User: The target is a PemK/MazF family toxin from a type II toxin-antitoxin system in Roseobacteraceae, possibly just one domain of it. Where does this 94-residue minibinder sit on it?

Target: MSDNARPPRIEPRIKSAPRPRQVYWCDFPRDAHLPEFWKTRPVLILSPKVRLYGVATVVPLSTKPQPDNHLAHDFASPLPNGGRSWAICSHVTTVAVSRLTLVDGKAPRISDEDFQEVLRLVRGTIPTPRS

Starting binder: MEEVYRDLLREEYGATEEEIDKVIEILKEVGSFEELFDMTDDELEDILDEIIQKVDDTAVADLLGGIIQYFEELKELMREARSGRYRGWSSYPQ

Backbone model:
Amino acid sequence: MSDNARPPRIEPRIKSAPRPRQVYWCDFPRDAHLPEFWKTRPVLILSPKVRLYGVATVVPLSTKPQPDNHLAHDFASPLPNGGRSWAICSHVTTVAVSRLTLVDGKAPRISDEDFQEVLRLVRGTIPTPRS
Amino acid sequence: MEEVYRDLLREEYGATEEEIDKVIEILKEVGSFEELFDMTDDELEDILDEIIQKVDDTAVADLLGGIIQYFEELKELMREARSGRYRGWSSYPQ
């Protein structure tokens, strides 16, 4: 098997493209290297204008407190279990929409206030371009 | 006012006229285009998400999602249409 084999095109498992502030389950790649995210984990959608057959920019969510990570933001979990979620903004990445599935048949949305804080932290991971 | 929505669906999504007609019919059940214009983004999204969950036609569901995605652009172009300045969807910056 060649390391350069073309990966398959996978059909989306959701009916409409994900939108900003929504949360989905995401099937992260099995070939991840720690500390990359792996397994099926919730993600927060950041990018607008995502197409159903396209890619989305996302931030993974964790249920584990992040006391040593200044690029984590916690909020009331949008997941059925309740509790807290931590957006791990330092792990912003892109995924194919085909990796996303609904959370109990829905795509819960976080508050605009929490979304704006996540955006601020994500922007802080990349240097501001000079004019 | 309806023409702005039709142009979005046709030009951005490549929707067929049959698909466009179905989406427009659904939007008219939600409200007049004046009423839609007055909604907040969150209000429109909440209403259309419930409809998307119930719609069997996946192409129509995708197009309804497109209305949500472009709602701010739609409102801006609706303002232009009300004042007689609307020049078509393709004139809007991407």

Model: On a site made mostly of loops and rich in positive charge. It includes the target's K15, R19, K49, R51, L52 and R109, plus R21 on a strand. The binder faces it with helices 1, 4 and 5. Every structure and change in binding here comes from a computational model, and none is measured.

User: For binding, is E73D an improvement or a regression over the starting design?

Model: Neither; it is predicted to perform on par. The binder's E73, in helix 5, forms a salt bridge with the target's K49, and the shorter aspartate keeps it. The binder's Q69 also gains a hydrogen bond to the backbone of target P18. Either acid seems to serve, and the starting design remains the incumbent.

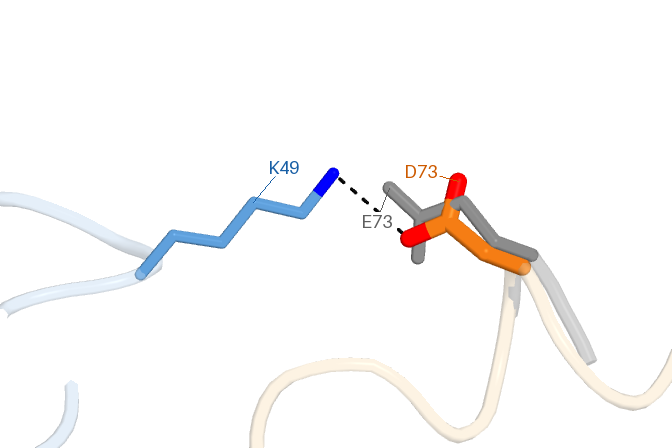
E73D beside the target's K49, with the old side chain gray, the new one orange and target residues blue. These views use one predicted model apiece and draw its polar contacts as dashes; a bond that most other predictions lack is treated as absent in the text.

User: If the binder carries Q69D, does binding get stronger?

Model: No, it is predicted to weaken. Q69, in helix 5, lies against the target's R19 and K49 and hydrogen-bonds to the backbone of K49 and V50. Aspartate is shorter and lacks the amide donor, so it may be unable to make those bonds, though this candidate has no reliable placement to check.

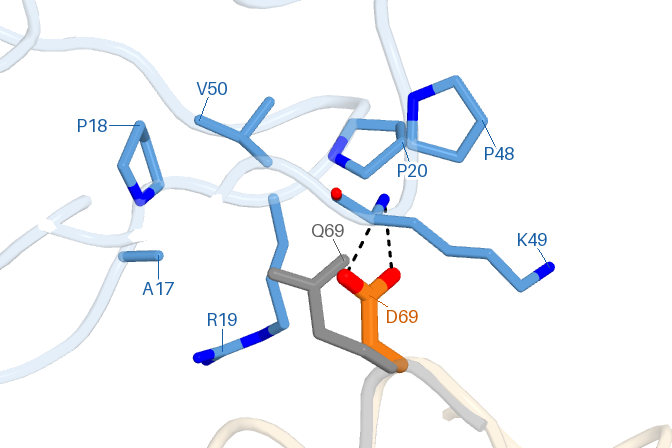
Q69D among the target's R19, K49 and V50.

User: Is binding better after Y13L, or not?

Model: Not; the prediction is far worse. Y13, in helix 1, rests against the target's R51. An aromatic ring offers arginine a broad, flat face that leucine lacks, but the model cannot place this candidate with confidence, so that explanation is tentative.

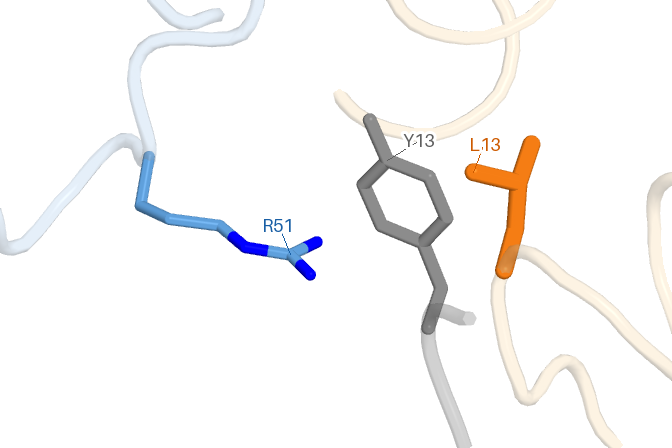
Y13L next to the target's R51.

User: Is D49K deleterious to binding?

Model: Yes, severely so in the prediction. The binder's D49, in helix 4, pairs with the target's R19. The candidate's position is uncertain, but lysine presumably turns that attraction into repulsion.

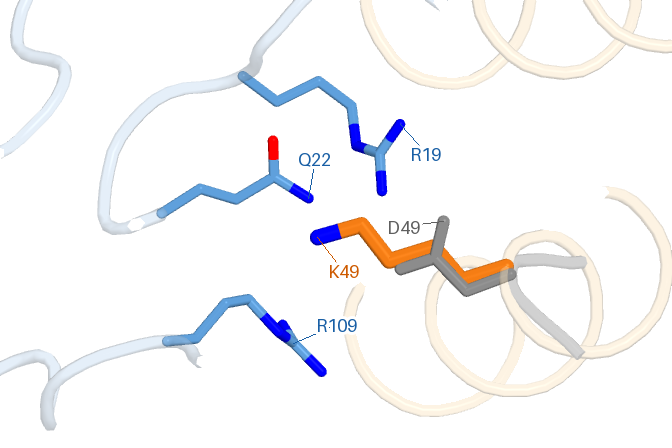
D49K, laid onto the earlier design's pose, near the target's R19, Q22 and R109.

User: Does the D41T candidate bind less well than the incumbent?

Model: No, it is predicted to bind better, and it becomes the incumbent. Neither aspartate nor threonine at this helix 4 position holds a steady contact with the target. Elsewhere, the binder's E45 gains a hydrogen bond to target Q22, and Q69 gains one to the P18 backbone. The effect may be indirect, perhaps through how the helix sits.

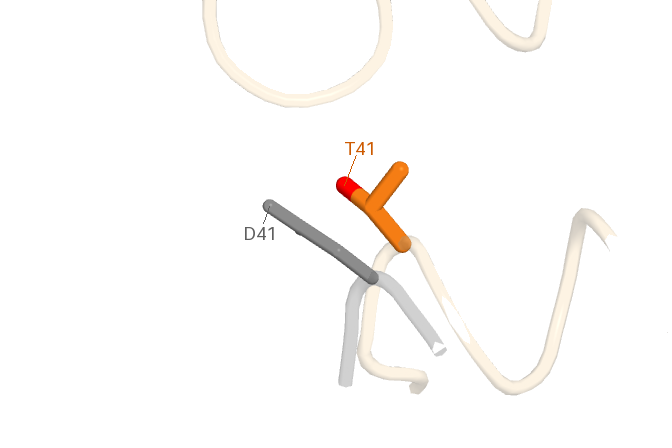
D41T, with no target residue close enough to be drawn.

User: Is E45R/D62E/Q69E an improvement or a regression?

Model: A large predicted regression, with no dependable bound arrangement. In the incumbent, E45 in helix 4 forms salt bridges with the target's R19 and R109. In helix 5, D62 touches the target's L52 and Q69 bonds to its backbone. The charge reversal is a natural suspect, but these substitutions cannot be separated here.

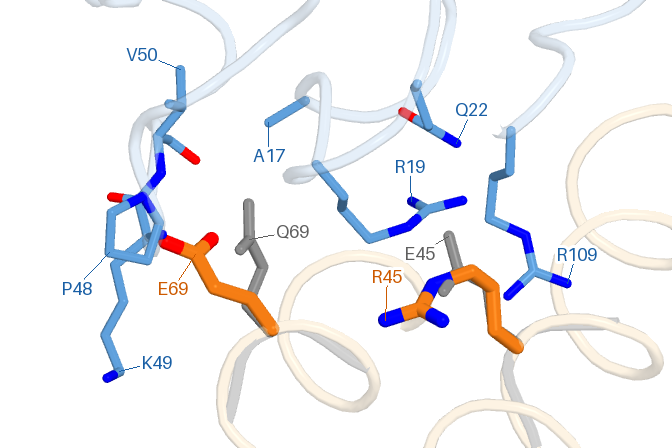
Q69E and E45R, laid onto the earlier design's pose, with target residues including R19, K49 and R109.

User: With E45R alone, does binding get stronger?

Model: No, it is predicted to weaken sharply, again without a trustworthy placement. Arginine replaces an acid that engages the target's R19, R109 and Q22, and probably repels both arginines. This substitution is enough to produce a loss like the previous one, which leaves the effects of D62E and Q69E open.

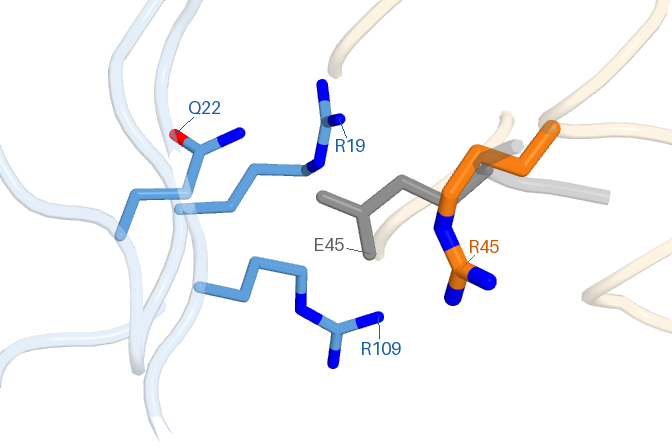
E45R facing the target's R19, Q22 and R109.

User: Is binding better after I68E?

Model: No, it is modelled as far worse. I68, in helix 5, makes a nonpolar contact with the target's R19. An acid might seem a good partner, but arginine also has a hydrocarbon stem, which isoleucine may cover. Glutamate could also disturb the binder's own packing. The model settles on no clear complex, so the cause is uncertain.

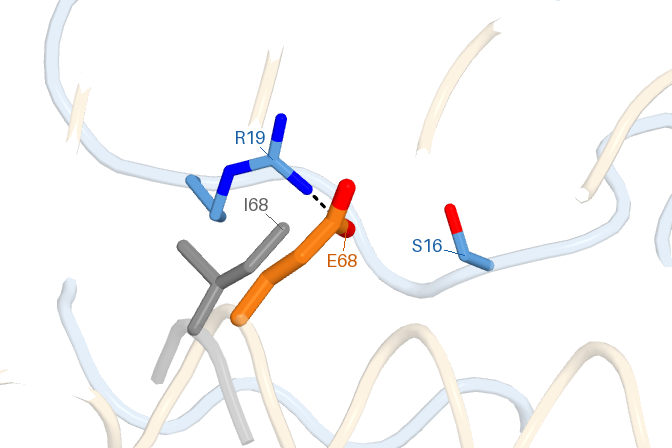
I68E near the target's S16 and R19.

User: Is Y13F/D42A/Q69D deleterious?

Model: Yes, the predicted loss is large, and the candidate cannot be reliably positioned. It removes the hydroxyl from the ring beside target R51, deletes the helix 4 acid that pairs with target R21 and R109, and shortens the binder's Q69. Q69D is already unfavorable alone in the starting design, but each share here is unknown.

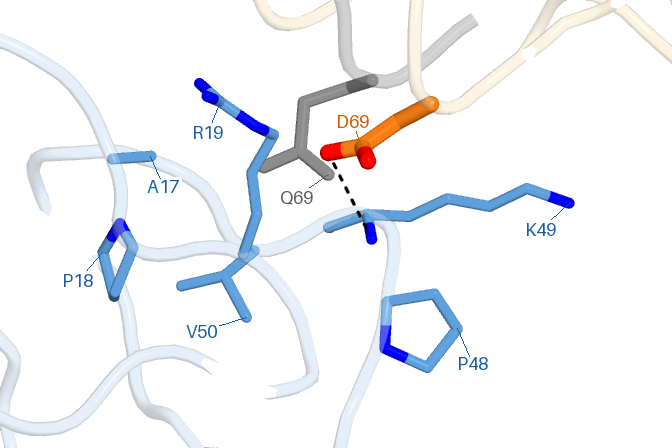
Q69D with the target's P18, R19, K49 and V50.

User: Does the E45I candidate bind less well?

Model: Yes, less well by prediction. Isoleucine only grazes the target's R19 and R109, where glutamate forms salt bridges. The binder's D42 also loses its bridge to R21, D46 loses its bridge to R109, and Q69 lets go of P18. Together with E45R, this suggests the position needs its negative charge, perhaps to steady the neighboring pairs as well.

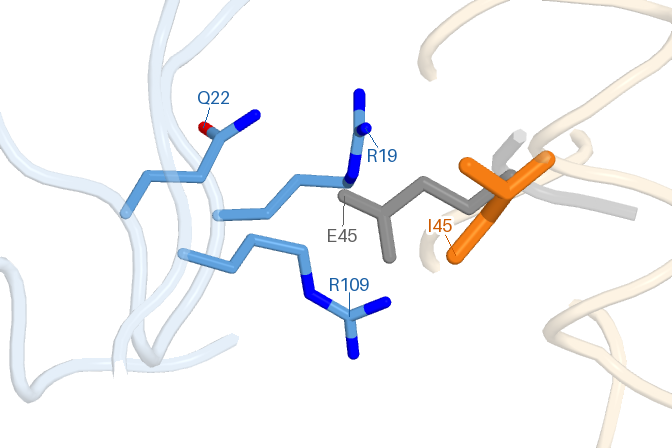
E45I with the target's R19, Q22 and R109.

User: Is D42W an improvement or a regression?

Model: A regression, according to the model. Tryptophan leans against the target's R21 but gives up aspartate's salt bridges to R21 and R109. Hydrogen bonds from the binder's E45 to Q22 and from Q69 to P18 also disappear. The ring's contact apparently does not repay the lost charge pairing.

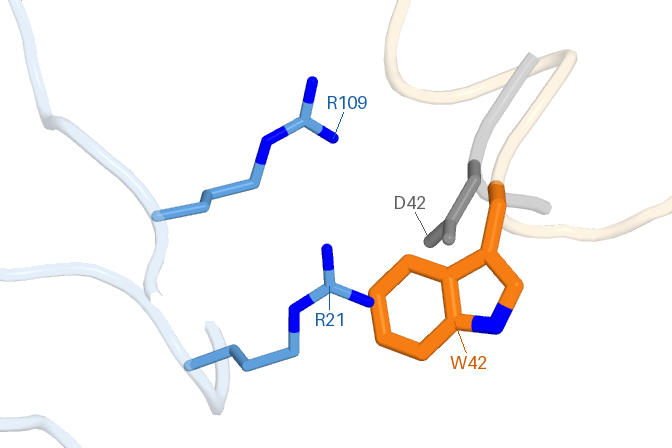
D42W beside the target's R21 and R109.

User: If the binder carries Q53E, does binding strengthen?

Model: No, it is expected to stay about the same, so the incumbent stands. This helix 4 residue hydrogen-bonds to the target's K15 through its own backbone, which glutamate does equally well. The binder's Q69 loses its bond to P18, which comes and goes without tracking the outcomes.

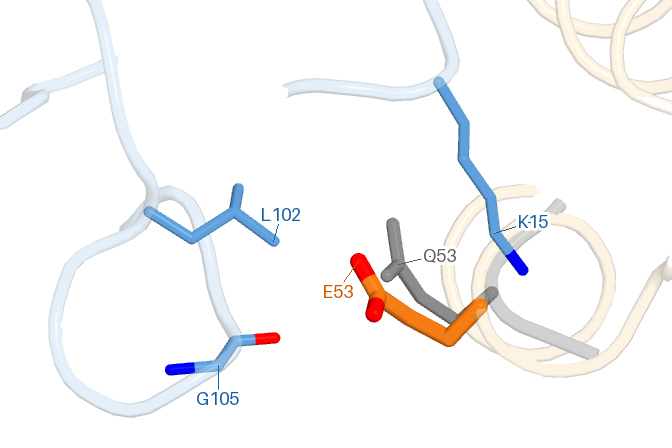
Q53E near the target's K15, L102 and G105.

User: Is binding better after Y13L, now on the D41T background?

Model: No, it is again predicted to be far worse. This time the contacts can be read: leucine makes no lasting contact with the target, and the binder's neighboring E12 loses both its backbone hydrogen bond and its salt bridge to R51. Q69 also loses P18. Tyrosine plausibly holds the target's R51 where E12 can reach it.

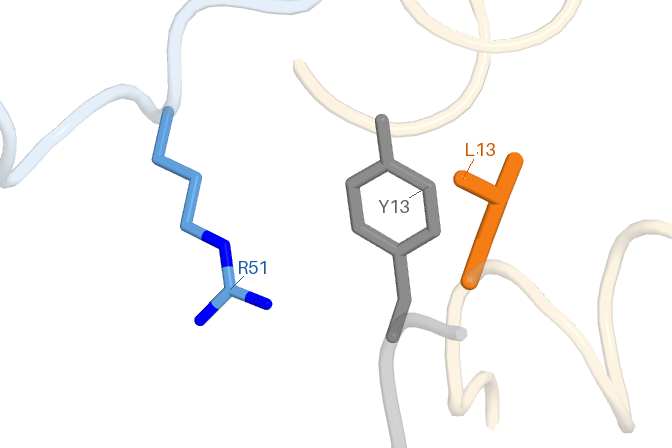
Y13L and the target's R51.

User: Is A61S deleterious?

Model: No, it is predicted to be advantageous, and it joins D41T in the incumbent. Alanine, in helix 5, only brushes the target's K15 and S16. Serine sits against K15 and hydrogen-bonds to its backbone, probably because the hydroxyl adds a polar partner with little extra bulk. The binder's D42 also gains packing against R109, while Q69 loses its bond to P18.

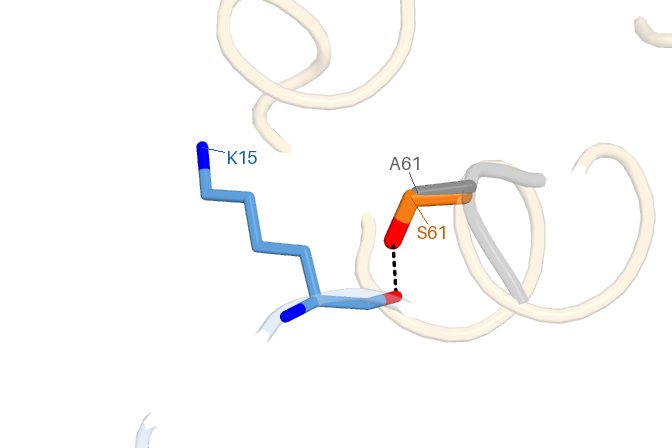
A61S beside the target's K15.

User: Does E50P/T58L/F71Y bind less well than that incumbent?

Model: No, it binds better in the model, and all three substitutions are carried forward. In helix 5, T58 hardly reaches the target's K15 and L52, whereas leucine nestles against both, a good match for a lysine stem and another leucine. Binder positions 50, in helix 4, and 71, in helix 5, have no steady target contact before or after. The binder's E45 loses its packing against R109. L58 is the most visible explanation, but nothing isolates it.

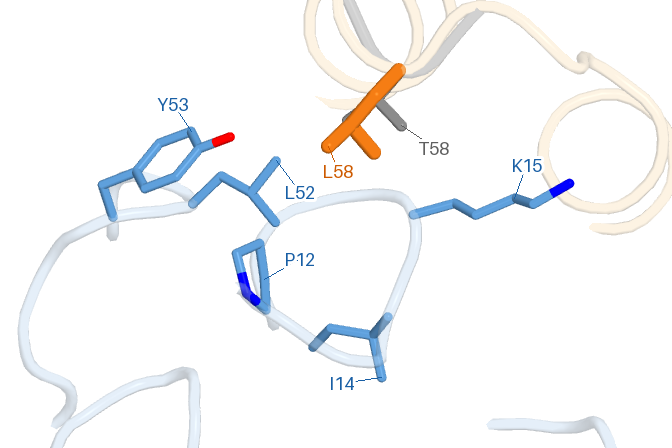
T58L among the target's I14, K15, L52 and Y53.

User: Is Q53E/L58M/Q69E an improvement or a regression?

Model: A predicted regression. The binder's E53 keeps the backbone bond to target K15 and adds contact with L102. M58 still touches the target's L52 but loses K15. E69 adds contact with P48 and keeps the bond to the K49 backbone, but loses the one to V50. Since Q53E alone is neutral on an earlier incumbent, the other two are likelier causes.

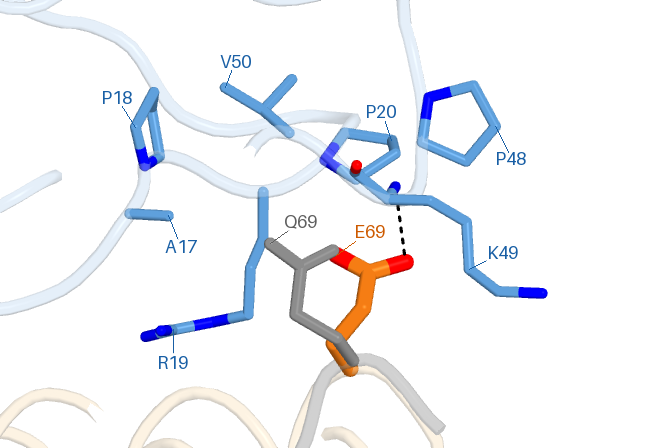
Q69E with the target's R19, P48, K49 and V50.

User: With D42Q, does binding get stronger?

Model: No, the model has it weakening greatly. Neutral glutamine loses the salt bridges to the target's R21 and R109 and scarcely meets R109. The binder's D46 loses its bridge to R109 too, and D62 loses a backbone bond to K15, although D56 gains a bridge to K15. As with tryptophan, the missing charge is the likely problem.

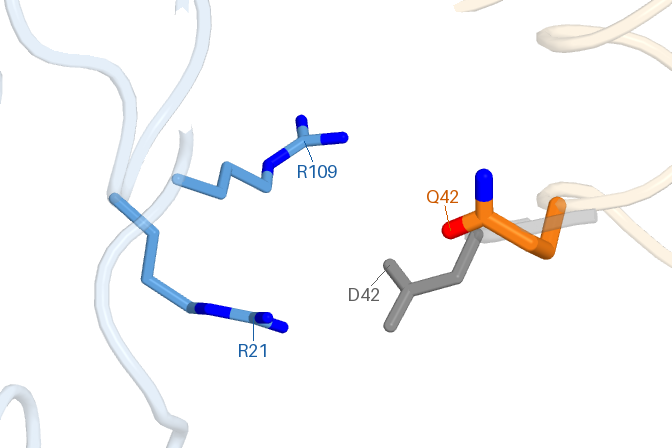
D42Q near the target's R21 and R109.

User: Is binding better after Q69Y?

Model: No, it is computed to be far worse. Tyrosine touches more of the target, adding P20 and P48, and keeps the K49 backbone bond, but loses the V50 bond. The binder's Y13, E45 and I52 lose packing against R51, R19 and S16 respectively, while E45 gains it against R109 and D62 bonds to the A17 backbone. The ring may be shifting the whole interface. Glutamine seems to have a reach and bonding pattern that none of its tested replacements matches.

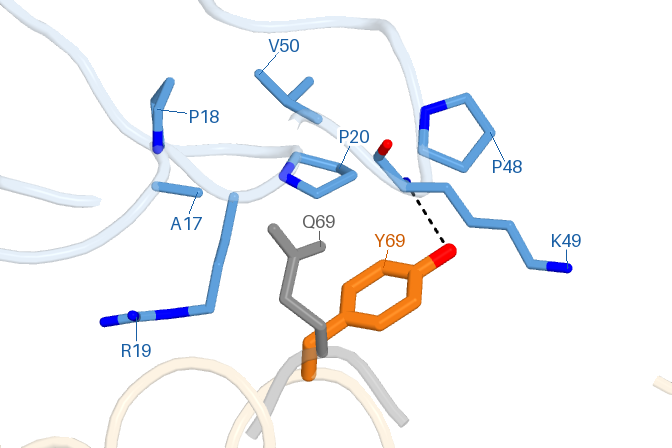
Q69Y among the target's R19, P20, P48, K49 and V50.

User: Is Y13F/V55I/S61N deleterious?

Model: Yes, heavily so in the prediction. The binder's F13 makes only glancing contact with target R51. I55, in a loop, loses valine's backbone bond to target K15, and N61 loses serine's bond to the K15 backbone. The binder's E12 also loses its bridge to R51, and D62 its contacts with K15 and L52, though D56 gains a bridge to K15. Both patches loosen, and no single substitution can be blamed.

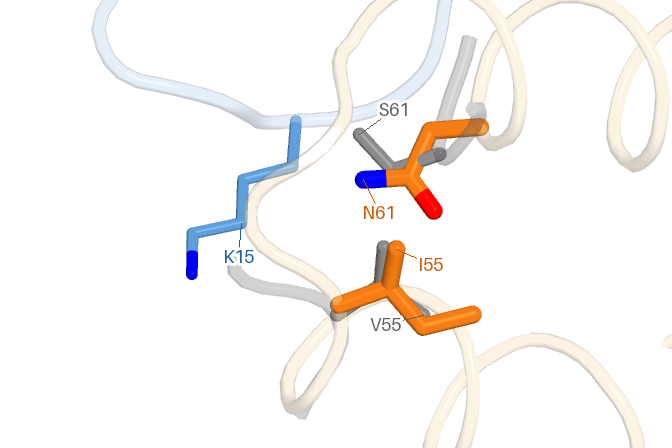
S61N and V55I around the target's K15.

User: Which design comes out best overall?

Model: The one carrying D41T/E50P/T58L/A61S/F71Y. It is predicted to bind far better than the starting design, with a confidently modelled interface.

Final binder: MEEVYRDLLREEYGATEEEIDKVIEILKEVGSFEELFDMTTDELEDILDPIIQKVDDLAVSDLLGGIIQYYEELKELMREARSGRYRGWSSYPQ

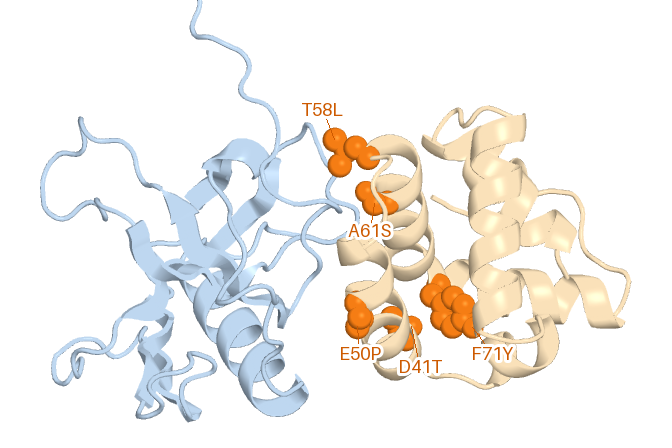
The whole final complex, with the target pale blue, the binder pale orange and the side chains that differ from the start as orange spheres.

User: What does this target want from a binder?

Model: The predictions favor an acidic face on helix 4, with the binder's D42, E45, D46 and D49 meeting the target's R19, R21 and R109. In helix 1 they favor tyrosine at 13, with E12 beside it, against target R51. In helix 5 they favor glutamine at 69 for the backbone of target K49 and V50, nonpolar isoleucine at 68 against R19, and either acid at 73 for K49.

Around the target's K15 and L52, they favor a small hydroxyl at binder position 61 and, less certainly, leucine at 58. Threonine at 41 helps without a steady contact, while P50 and Y71 are supported only as part of a combination.

The changes to avoid, by these predictions, are positive charge at binder positions 45 or 49, neutral side chains at 42 or 45, leucine at 13, glutamate at 68, and aspartate or tyrosine at 69. Even on so basic a site, an added acid is no guarantee of better predicted binding.